Engineer: The target is a bacterial cupin domain-containing protein: MMVRVEFDAGAVGAVHAHPHTQVTYVESGEFDVIIDGVETRLGPGDSFFVAPNLDHGAVCRKAGVLIDVFSPVREDFLDQDAEELY

The starting antibody Fv, with heavy (HC) and light (LC) chains each numbered sequentially, is: VH: QVQLPESGPRLVKPSETLSLTCSVSGESISSRKYLWTWIRQHPGKGLEWIGNIDYSGSTDYSPSLKTRLTISIDTSKNQFYLRLNSATAADTAVYYCARAPGKDPDDWDIGSYKTVWGQGTTVTVSS VL: DIVMTQSPLSLPVTPGEPASISCRSSQSLVDPLGLNVLDWYLQKPGQSPQLLIYLAKYQASGVPDRFSGSGSGTYFTLKISRVEAEDVGVYYCMQSYDEPWTFGQGTKVEIK

Predicted structure:
């Protein structure tokens, strides 16, 4: 499942975990990504991996776009708009 | 451009109810990204948080004001409200409404640090 | 309630020189992600407060680079690398880690 999400500067993704494997690509902007307590600053062209059930979140420093890929499908996303979910 | 003008009576008599309206323009008050907040500033003193309300009507109140305090929201008018019962001289302050980062109720919500304050309205509690 | 204590409460400055304000919380402001839920505001004379720094270290939109924040846990610092005349006003730290949200007493910055 692939989801494209737009973030304003100052947006904060809450700490959360899910059973789905996640790979995220930074299309634009600048993000501080925290995975299992480890913070990494990412920019356009960077990507990160989240193993199942790891705590992760992000701080958007410069407005931008993340492309999230989940396996298996996030069935909880199928009933909602992606912008509202972030 | 988001704006949050405060409105209501500038003079309130002791024991009466202090009532204020915050009118939100430039965005919908129904956003899950934000909390809608009341804050006041006493004359010559610092800032005091009063309470929050979210799009669903869920409230959080300062414990010191909780027994006299009601915050409410009307999403159809894009407004939220402050009601403080049994006013005293200690309630004399500049009252601000603000847009604050939302809480994270589940995996999908993201708080946003795009805090905006209204211009403030002075309320005097005096006979 | 989390008590926020600022130092100094009054800070006379000379334009062009650095300035520093500290804020101490009565308990840790670190959330489960490791972020410090501590913000800095400036209230210029006759204006409402404006956000300068969020989560201890991130500049709000439109805030000049001369403003920076640092610190972790219970001790935080706002620095102005070169003070300008427009920087006068009252600076507040605020925590929204736990309710009630609480502010420091304020630091009045004024030109000598």
């Amino acid at each position: 499942m692939m989801v494209r999400v737009e973030f304003d500067a100052g947006a904060v993704g809450a700490v959360h975990a899910h059973p789905h494997t996640q790979v995220t690509y930074v299309e634009s902007g600048e993000f501080d990504v925290i995975i299992d307590g480890v913070e990494t600053r990412l920019g356009p062209g960077d990507s990160f991996f989240v193993a199942p059930n790891l705590d992760h979140g992000a701080v958007c420093r410069k407005a931008g776009v993340l492309i999230d890929v989940f396996s298996p499908v996030r069935e909880d996303f199928l009933d909602q708009d992606a912008e509202e979910l972030y | 451009q988001v704006q949050l003008p405060e409105s209501g009576p500038r003079l309130v008599k002791p024991s009466e109810t202090l009532s204020l309206t915050c009118s939100v323009s430039g965005e919908s008050i129904s956003s899950r990204k934000y909390l809608w907040t009341w804050i006041r500033q006493h004359p010559g003193k610092g800032l005091e948080w009063i309470g929050n309300i979210d799009y669903s009507g869920s409230t959080d109140y300062s414990p010191s004001l909780k027994t006299r305090l009601t915050i409410s929201i009307d999403t159809s008018k894009n407004q939220f409200y402050l009601r403080l019962n049994s006013a005293t001289a200690a309630d004399t302050a500049v009252y601000y409404c603000a847009r604050a980062p939302g809480k994270d109720p589940d995996d999908w919500d993201i708080g946003s640090y795009k805090t905006v304050w209204g211009q403030g309205t002075t309320v005097t509690v005096s006979s | 309630d989390i008590v926020m204590t600022q130092s100094p409460l009054s800070l006379p400055v000379t334009p062009g020189e650095p300035a520093s304000i500290s804020c101490r919380s009565s308990q840790s402001l670190v959330d489960p992600l490791g972020l410090n839920v501590l913000d800095w505001y400036l209230q210029k004379p006759g204006q409402s407060p404006q956000l300068l720094i969020y989560l201890a270290k991130y500049q709000a939109s439109g805030v000049p680079d001369r403003f920076s924040g640092s610190g972790s846990g219970t001790y935080f610092t706002l620095k102005i690398s070169r003070v300008e005349a427009e920087d006068v006003g009252v600076y507040y730290c605020m925590q929204s880690y736990d309710e009630p949200w609480t502010f420091g007493q304020g630091t009045k910055v004024e030109i000598k």

Analyst: All structures and binding effects here are predictions, so experiments might show something different.

Engineer: What happens with HC aspartate 107 to phenylalanine and LC lysine 57 to arginine?

Analyst: HC Asp107 grazes target His16 and Arg74, and LC Lys57 salt-bridges target Glu39. Computed binding is essentially unchanged, so neither mutation is kept. The phenylalanine finds no steady partner. The arginine bridges target Asp32 and Glu39, but nearby target Arg41 may repel it.

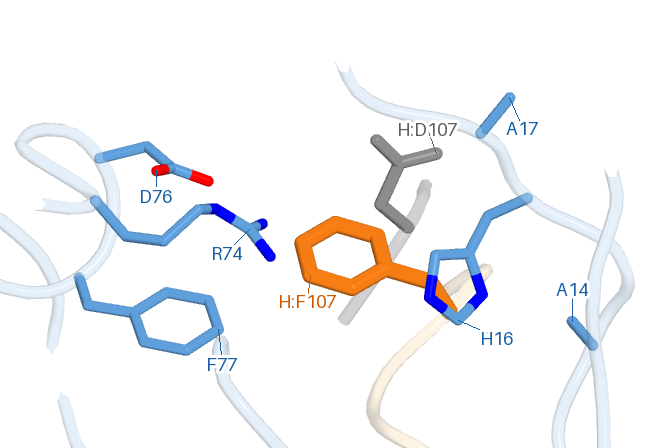
HC aspartate 107 (gray) to phenylalanine (orange), with target residues including His16 and Arg74 in blue. Dashes in these pictures mark polar contacts in a single prediction; only those that persist from model to model count as bonds in the text.

Engineer: And LC lysine 57 to arginine with HC aspartate 109 to phenylalanine?

Analyst: HC Asp109 only brushes target Ala14. Computed binding goes up, and both mutations carry forward. The arginine again bridges both acids, while the phenylalanine has no stable contact, so the contacts don't explain why this pair does better.

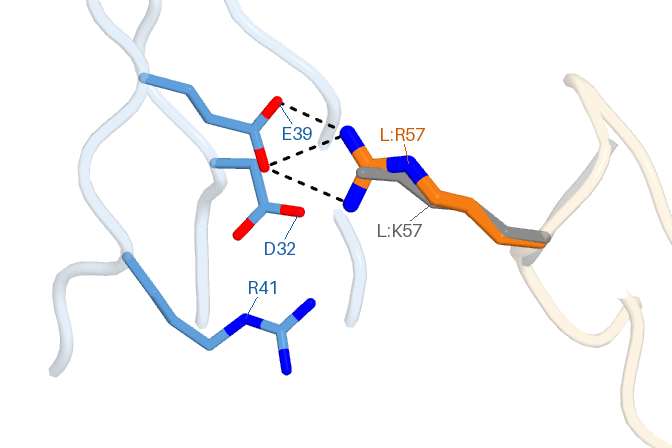
LC lysine 57 to arginine, beside target Asp32, Glu39 and Arg41.

Engineer: From there, HC phenylalanine 109 to tryptophan and HC serine 112 to glutamate?

Analyst: HC Phe109 lacks a steady partner, and HC Ser112 skims target Ala9 through Ala11. This is expected to hurt. The tryptophan reaches target Val12 and the glutamate stays peripheral. The loop probably shifts, since HC Gly111 loses its backbone hydrogen bond and HC Lys114 its salt bridge.

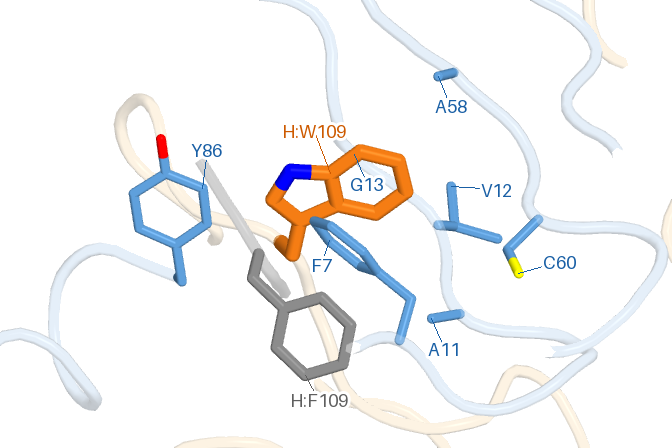
HC phenylalanine 109 to tryptophan, near target Phe7 and Val12.

Engineer: What about HC aspartate 107 to tyrosine with HC isoleucine 110 to proline?

Analyst: HC Asp107 has no lasting contact, and HC Ile110 rests on target Ala14. Computed binding holds level, and neither is adopted. The tyrosine hydrogen-bonds to target Asp68, and the proline meets target Phe7, Ala11 and Val12. Losing LC Tyr54's hydrogen bond may offset these gains.

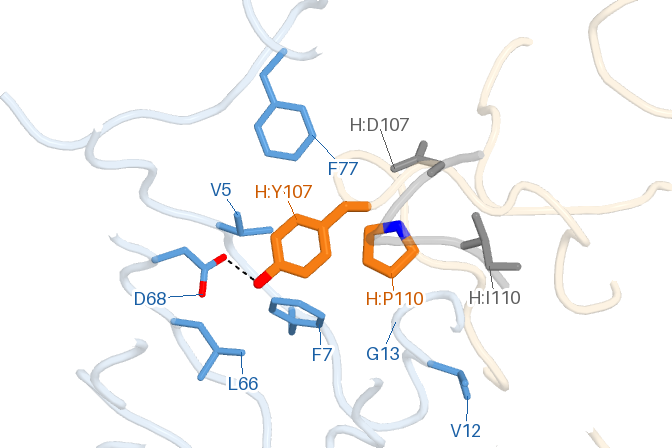
HC aspartate 107 to tyrosine and isoleucine 110 to proline, near target Phe7, Val12 and Asp68.

Engineer: HC phenylalanine 109 to tryptophan again, with LC tyrosine 54 to lysine?

Analyst: HC Phe109 is still unengaged, while LC Tyr54 lies against target Gly10 and hydrogen-bonds to its backbone. Computed binding goes down sharply. The variant cannot be placed reliably, leaving the cause unclear.

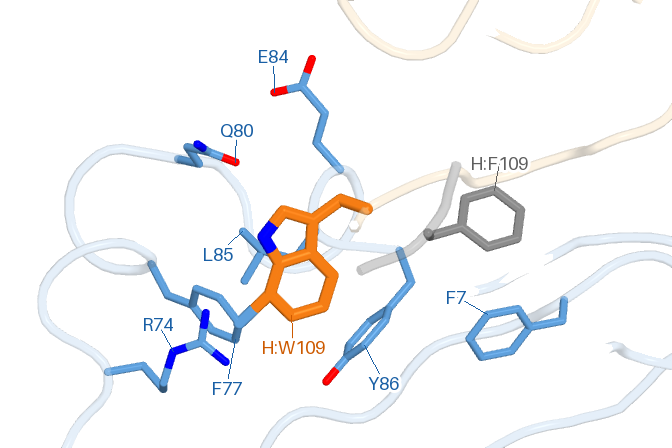
HC phenylalanine 109 to tryptophan, with target Phe77 and Gln80.

Engineer: How about HC isoleucine 110 to alanine and HC lysine 114 to glutamate?

Analyst: HC Ile110 touches target Ala14, and HC Lys114 salt-bridges target Asp8. The pair is expected to help and becomes the best design so far. The alanine meets target Phe7, the glutamate meets target Ala9, and HC Ser112 hydrogen-bonds to that residue's backbone. The loop may sit better, despite losing the salt bridge and HC Gly111's hydrogen bond.

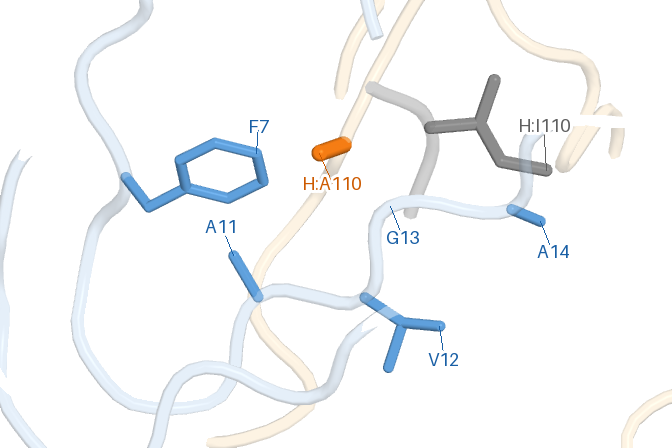
HC isoleucine 110 to alanine, near target Phe7 and Ala14.

Engineer: Then HC glutamate 114 to aspartate and LC leucine 35 to phenylalanine?

Analyst: HC Glu114 contacts target Ala9, and LC Leu35 sits against target Ile34 and Val59. Computed binding goes far down. The shorter acid hardly reaches its partner, and the ring trades target Ile34 for Val12. Either size change could spoil the fit.

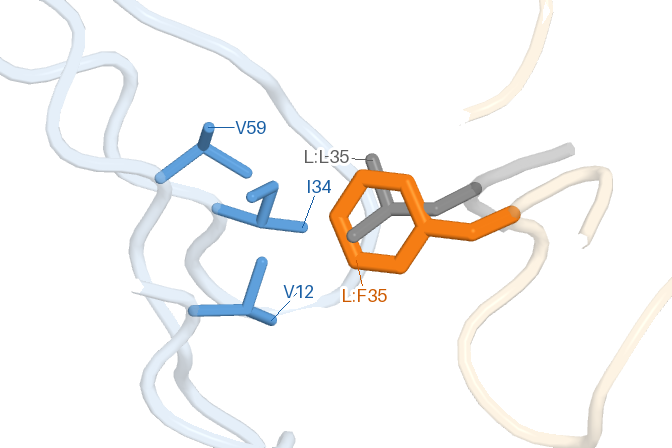
LC leucine 35 to phenylalanine, among target Val12, Ile34 and Val59.

Engineer: What of HC tyrosine 34 to histidine and LC proline 32 to tryptophan?

Analyst: HC Tyr34 hydrogen-bonds to target Asp8, while LC Pro32 has no regular partner. Computed binding goes up, and both are kept. The histidine loses that bond, but the tryptophan covers target Ala14, Val15, His16 and Asp55, and HC Asp106 and Trp108 gain packing. The added buried surface plausibly helps.

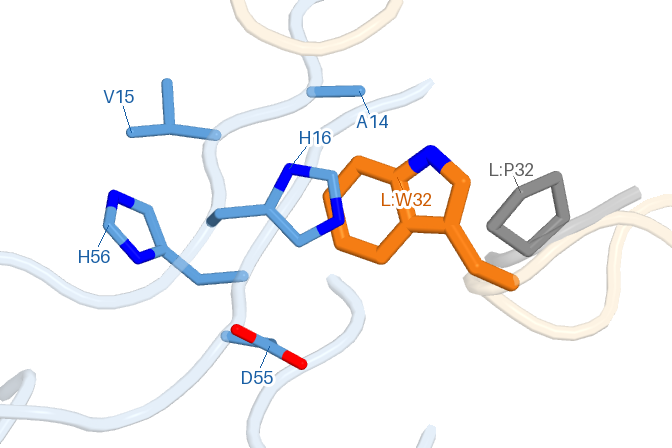
LC proline 32 to tryptophan, beside target Val15, His16 and Asp55.

Engineer: HC aspartate 106 to glutamate, plus LC leucine 35 to aspartate?

Analyst: HC Asp106 hydrogen-bonds to target His16's backbone, and LC Leu35 still covers target Ile34 and Val59. This is expected to hurt badly. No dependable pose emerges, though burying charge against that hydrophobic patch is likely costly.

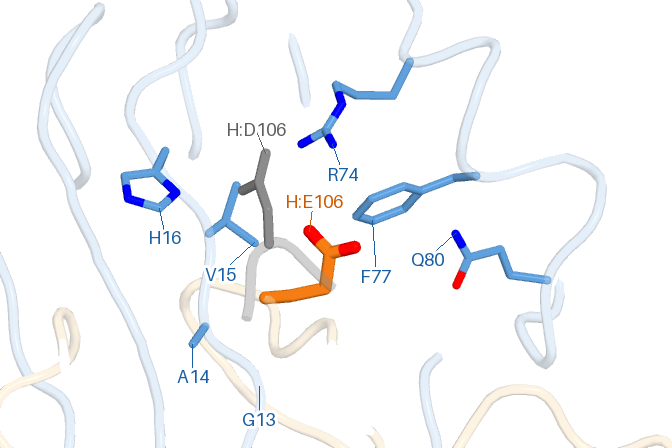
HC aspartate 106 to glutamate, overlaid on the earlier pose near target His16.

Engineer: And HC tryptophan 108 to tyrosine with HC serine 112 to alanine?

Analyst: HC Trp108 nestles among target residues including Phe7, Val15, Leu66 and Phe77, hydrogen-bonding to target Asp68. HC Ser112 bonds to target Ala9's backbone. Computed binding goes down steeply. The tyrosine retains only target Val15, and alanine lacks the bonding hydroxyl. Both losses may contribute.

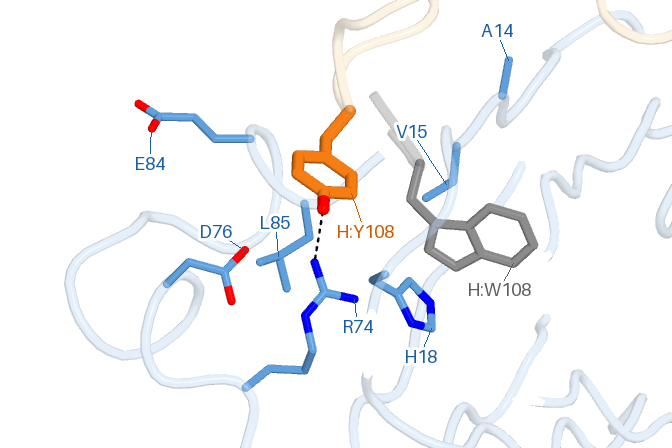
HC tryptophan 108 to tyrosine, near target Ala14 and Val15.

Engineer: What about HC arginine 32 to asparagine and LC tryptophan 32 to phenylalanine?

Analyst: HC Arg32 grazes target Gln80, and LC Trp32 covers target Ala14 through His16 and Asp55. Computed binding stays about the same, so the best design so far stands. Both replacements preserve those contacts, suggesting a smaller aromatic ring suffices.

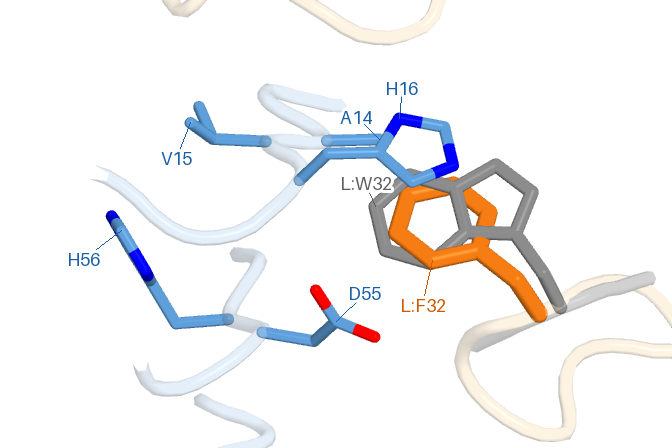
LC tryptophan 32 to phenylalanine, beside target His16 and Asp55.

Engineer: LC tyrosine 58 to valine and LC serine 61 to glutamine?

Analyst: LC Tyr58 hydrogen-bonds to target Asp32 and leans on target Val59 and Arg61, while LC Ser61 brushes target Ala9. The mutations are expected to hurt greatly. The pose is uncertain, but valine probably cannot span the tyrosine's site.

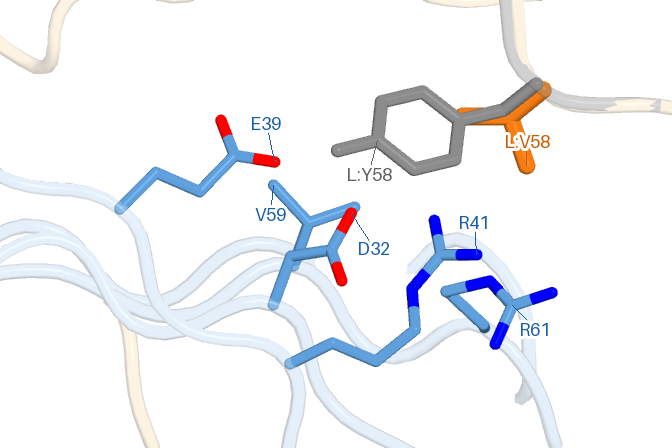
LC tyrosine 58 to valine, overlaid on the earlier pose near target Asp32, Val59 and Arg61.

Engineer: How do HC alanine 110 to phenylalanine and LC tryptophan 32 to valine fare?

Analyst: HC Ala110 skims target Ala11 and Val12, and LC Trp32 covers the patch around target His16. Computed binding goes down. The valine loses that patch. The phenylalanine meets target Val12 and Gly13 but may displace HC Trp108, which loses some packing.

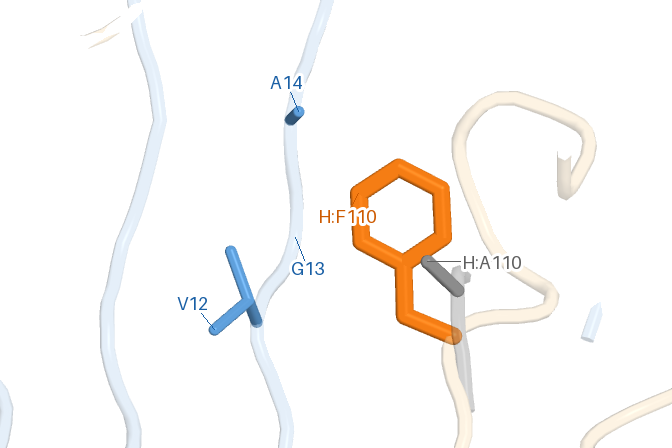
HC alanine 110 to phenylalanine, beside target Val12 and Gly13.

Engineer: HC phenylalanine 109 to lysine, with LC tyrosine 58 to phenylalanine?

Analyst: HC Phe109 by now lies against target Val5, Phe77 and Gln80 through Ala82, and LC Tyr58 bonds to target Asp32. This variant is expected to hurt. The lysine holds no contact, and the new ring keeps its packing without the hydrogen bond. Either loss could matter.

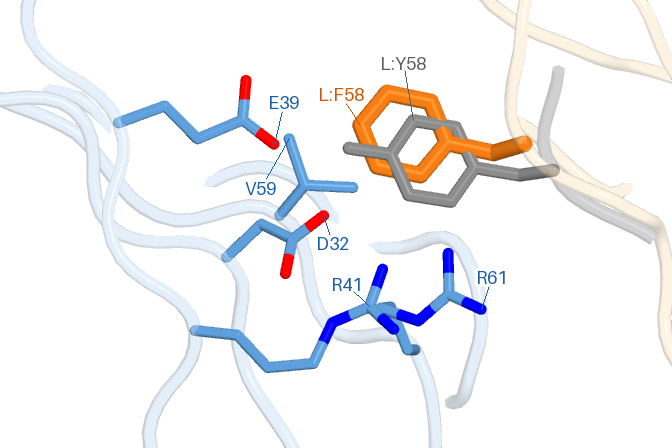
LC tyrosine 58 to phenylalanine, near target Asp32, Val59 and Arg61.

Engineer: Suppose HC phenylalanine 109 to lysine comes with LC tyrosine 54 to glutamine?

Analyst: HC Phe109 has those same partners, and LC Tyr54 rests on target Gly10. Computed binding goes down a long way, with no trustworthy pose. The steeper fall hints that this tyrosine matters.

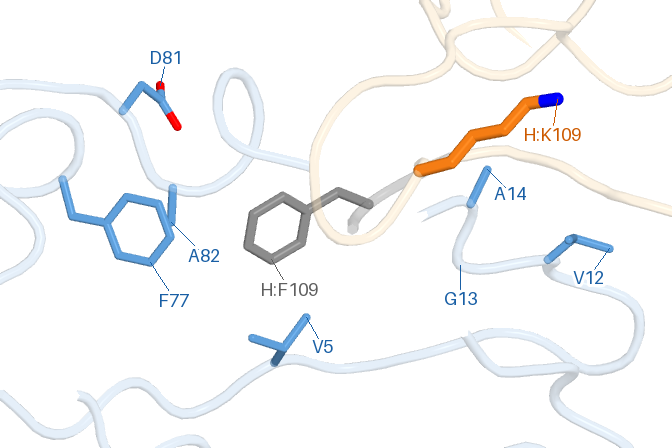
HC phenylalanine 109 to lysine, with target Val5 and Phe77.

Engineer: Or HC phenylalanine 109 to methionine with LC tyrosine 58 to alanine?

Analyst: The old rings lie around target Phe77 and Val59, respectively. Replacing both is expected to hurt severely. No reliable contacts can be read, but lost aromatic packing is a plausible cause.

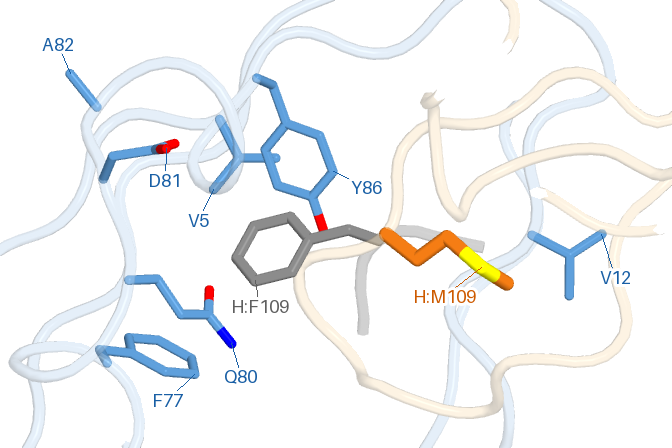
HC phenylalanine 109 to methionine, with target Val5, Phe77 and Gln80.

Engineer: And HC tyrosine 113 to glutamate with LC tyrosine 58 to phenylalanine?

Analyst: HC Tyr113 touches target Val12 and shares a backbone hydrogen bond with target Gly10. LC Tyr58 engages target Asp32, Val59 and Arg61. Computed binding goes down heavily. The glutamate preserves its position's contacts, but the phenylalanine retains only target Val59. HC Trp108 and Glu114 also lose packing, suggesting a wider shift.

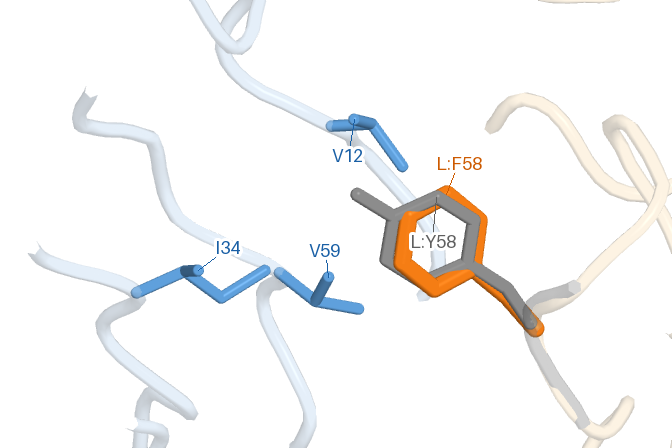
LC tyrosine 58 to phenylalanine, with the old binder overlaid on the new pose near target Ile34 and Val59.

Engineer: Which design is best overall?

Analyst: The one carrying HC His34, Phe109, Ala110 and Glu114 with LC Trp32 and Arg57. Its computed binding is far above the start's, and its interface is confidently modelled: VH: QVQLPESGPRLVKPSETLSLTCSVSGESISSRKHLWTWIRQHPGKGLEWIGNIDYSGSTDYSPSLKTRLTISIDTSKNQFYLRLNSATAADTAVYYCARAPGKDPDDWFAGSYETVWGQGTTVTVSS VL: DIVMTQSPLSLPVTPGEPASISCRSSQSLVDWLGLNVLDWYLQKPGQSPQLLIYLARYQASGVPDRFSGSGSGTYFTLKISRVEAEDVGVYYCMQSYDEPWTFGQGTKVEIK

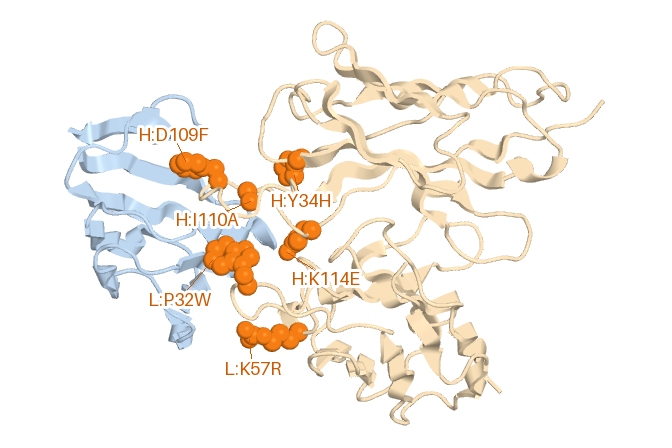
The final complex, with the target pale blue, the binder pale orange and mutated side chains as orange spheres.

Engineer: What does this target want from a binder?

Analyst: The predictions favor aromatic packing: HC Trp108 among target Phe7, Val15 and Leu66, HC Phe109 against target Val5 and Phe77, and tryptophan or phenylalanine at LC 32 over target His16. They also favor a small residue at HC 110, glutamate at HC 114, and hydrogen bonds to the target's backbone from HC Asp106, Ser112 and Tyr113. Alongside these, LC Leu35 suits target Ile34 and Val59, LC Tyr54 covers target Gly10, and LC Arg57 and Tyr58 offer charge and a hydroxyl to target Asp32.

The mutations come in pairs, so individual effects remain inferences. Still, the predictions argue against shrinking HC Trp108, putting charge or bulk at LC 35, or replacing these interface rings with nonaromatic side chains.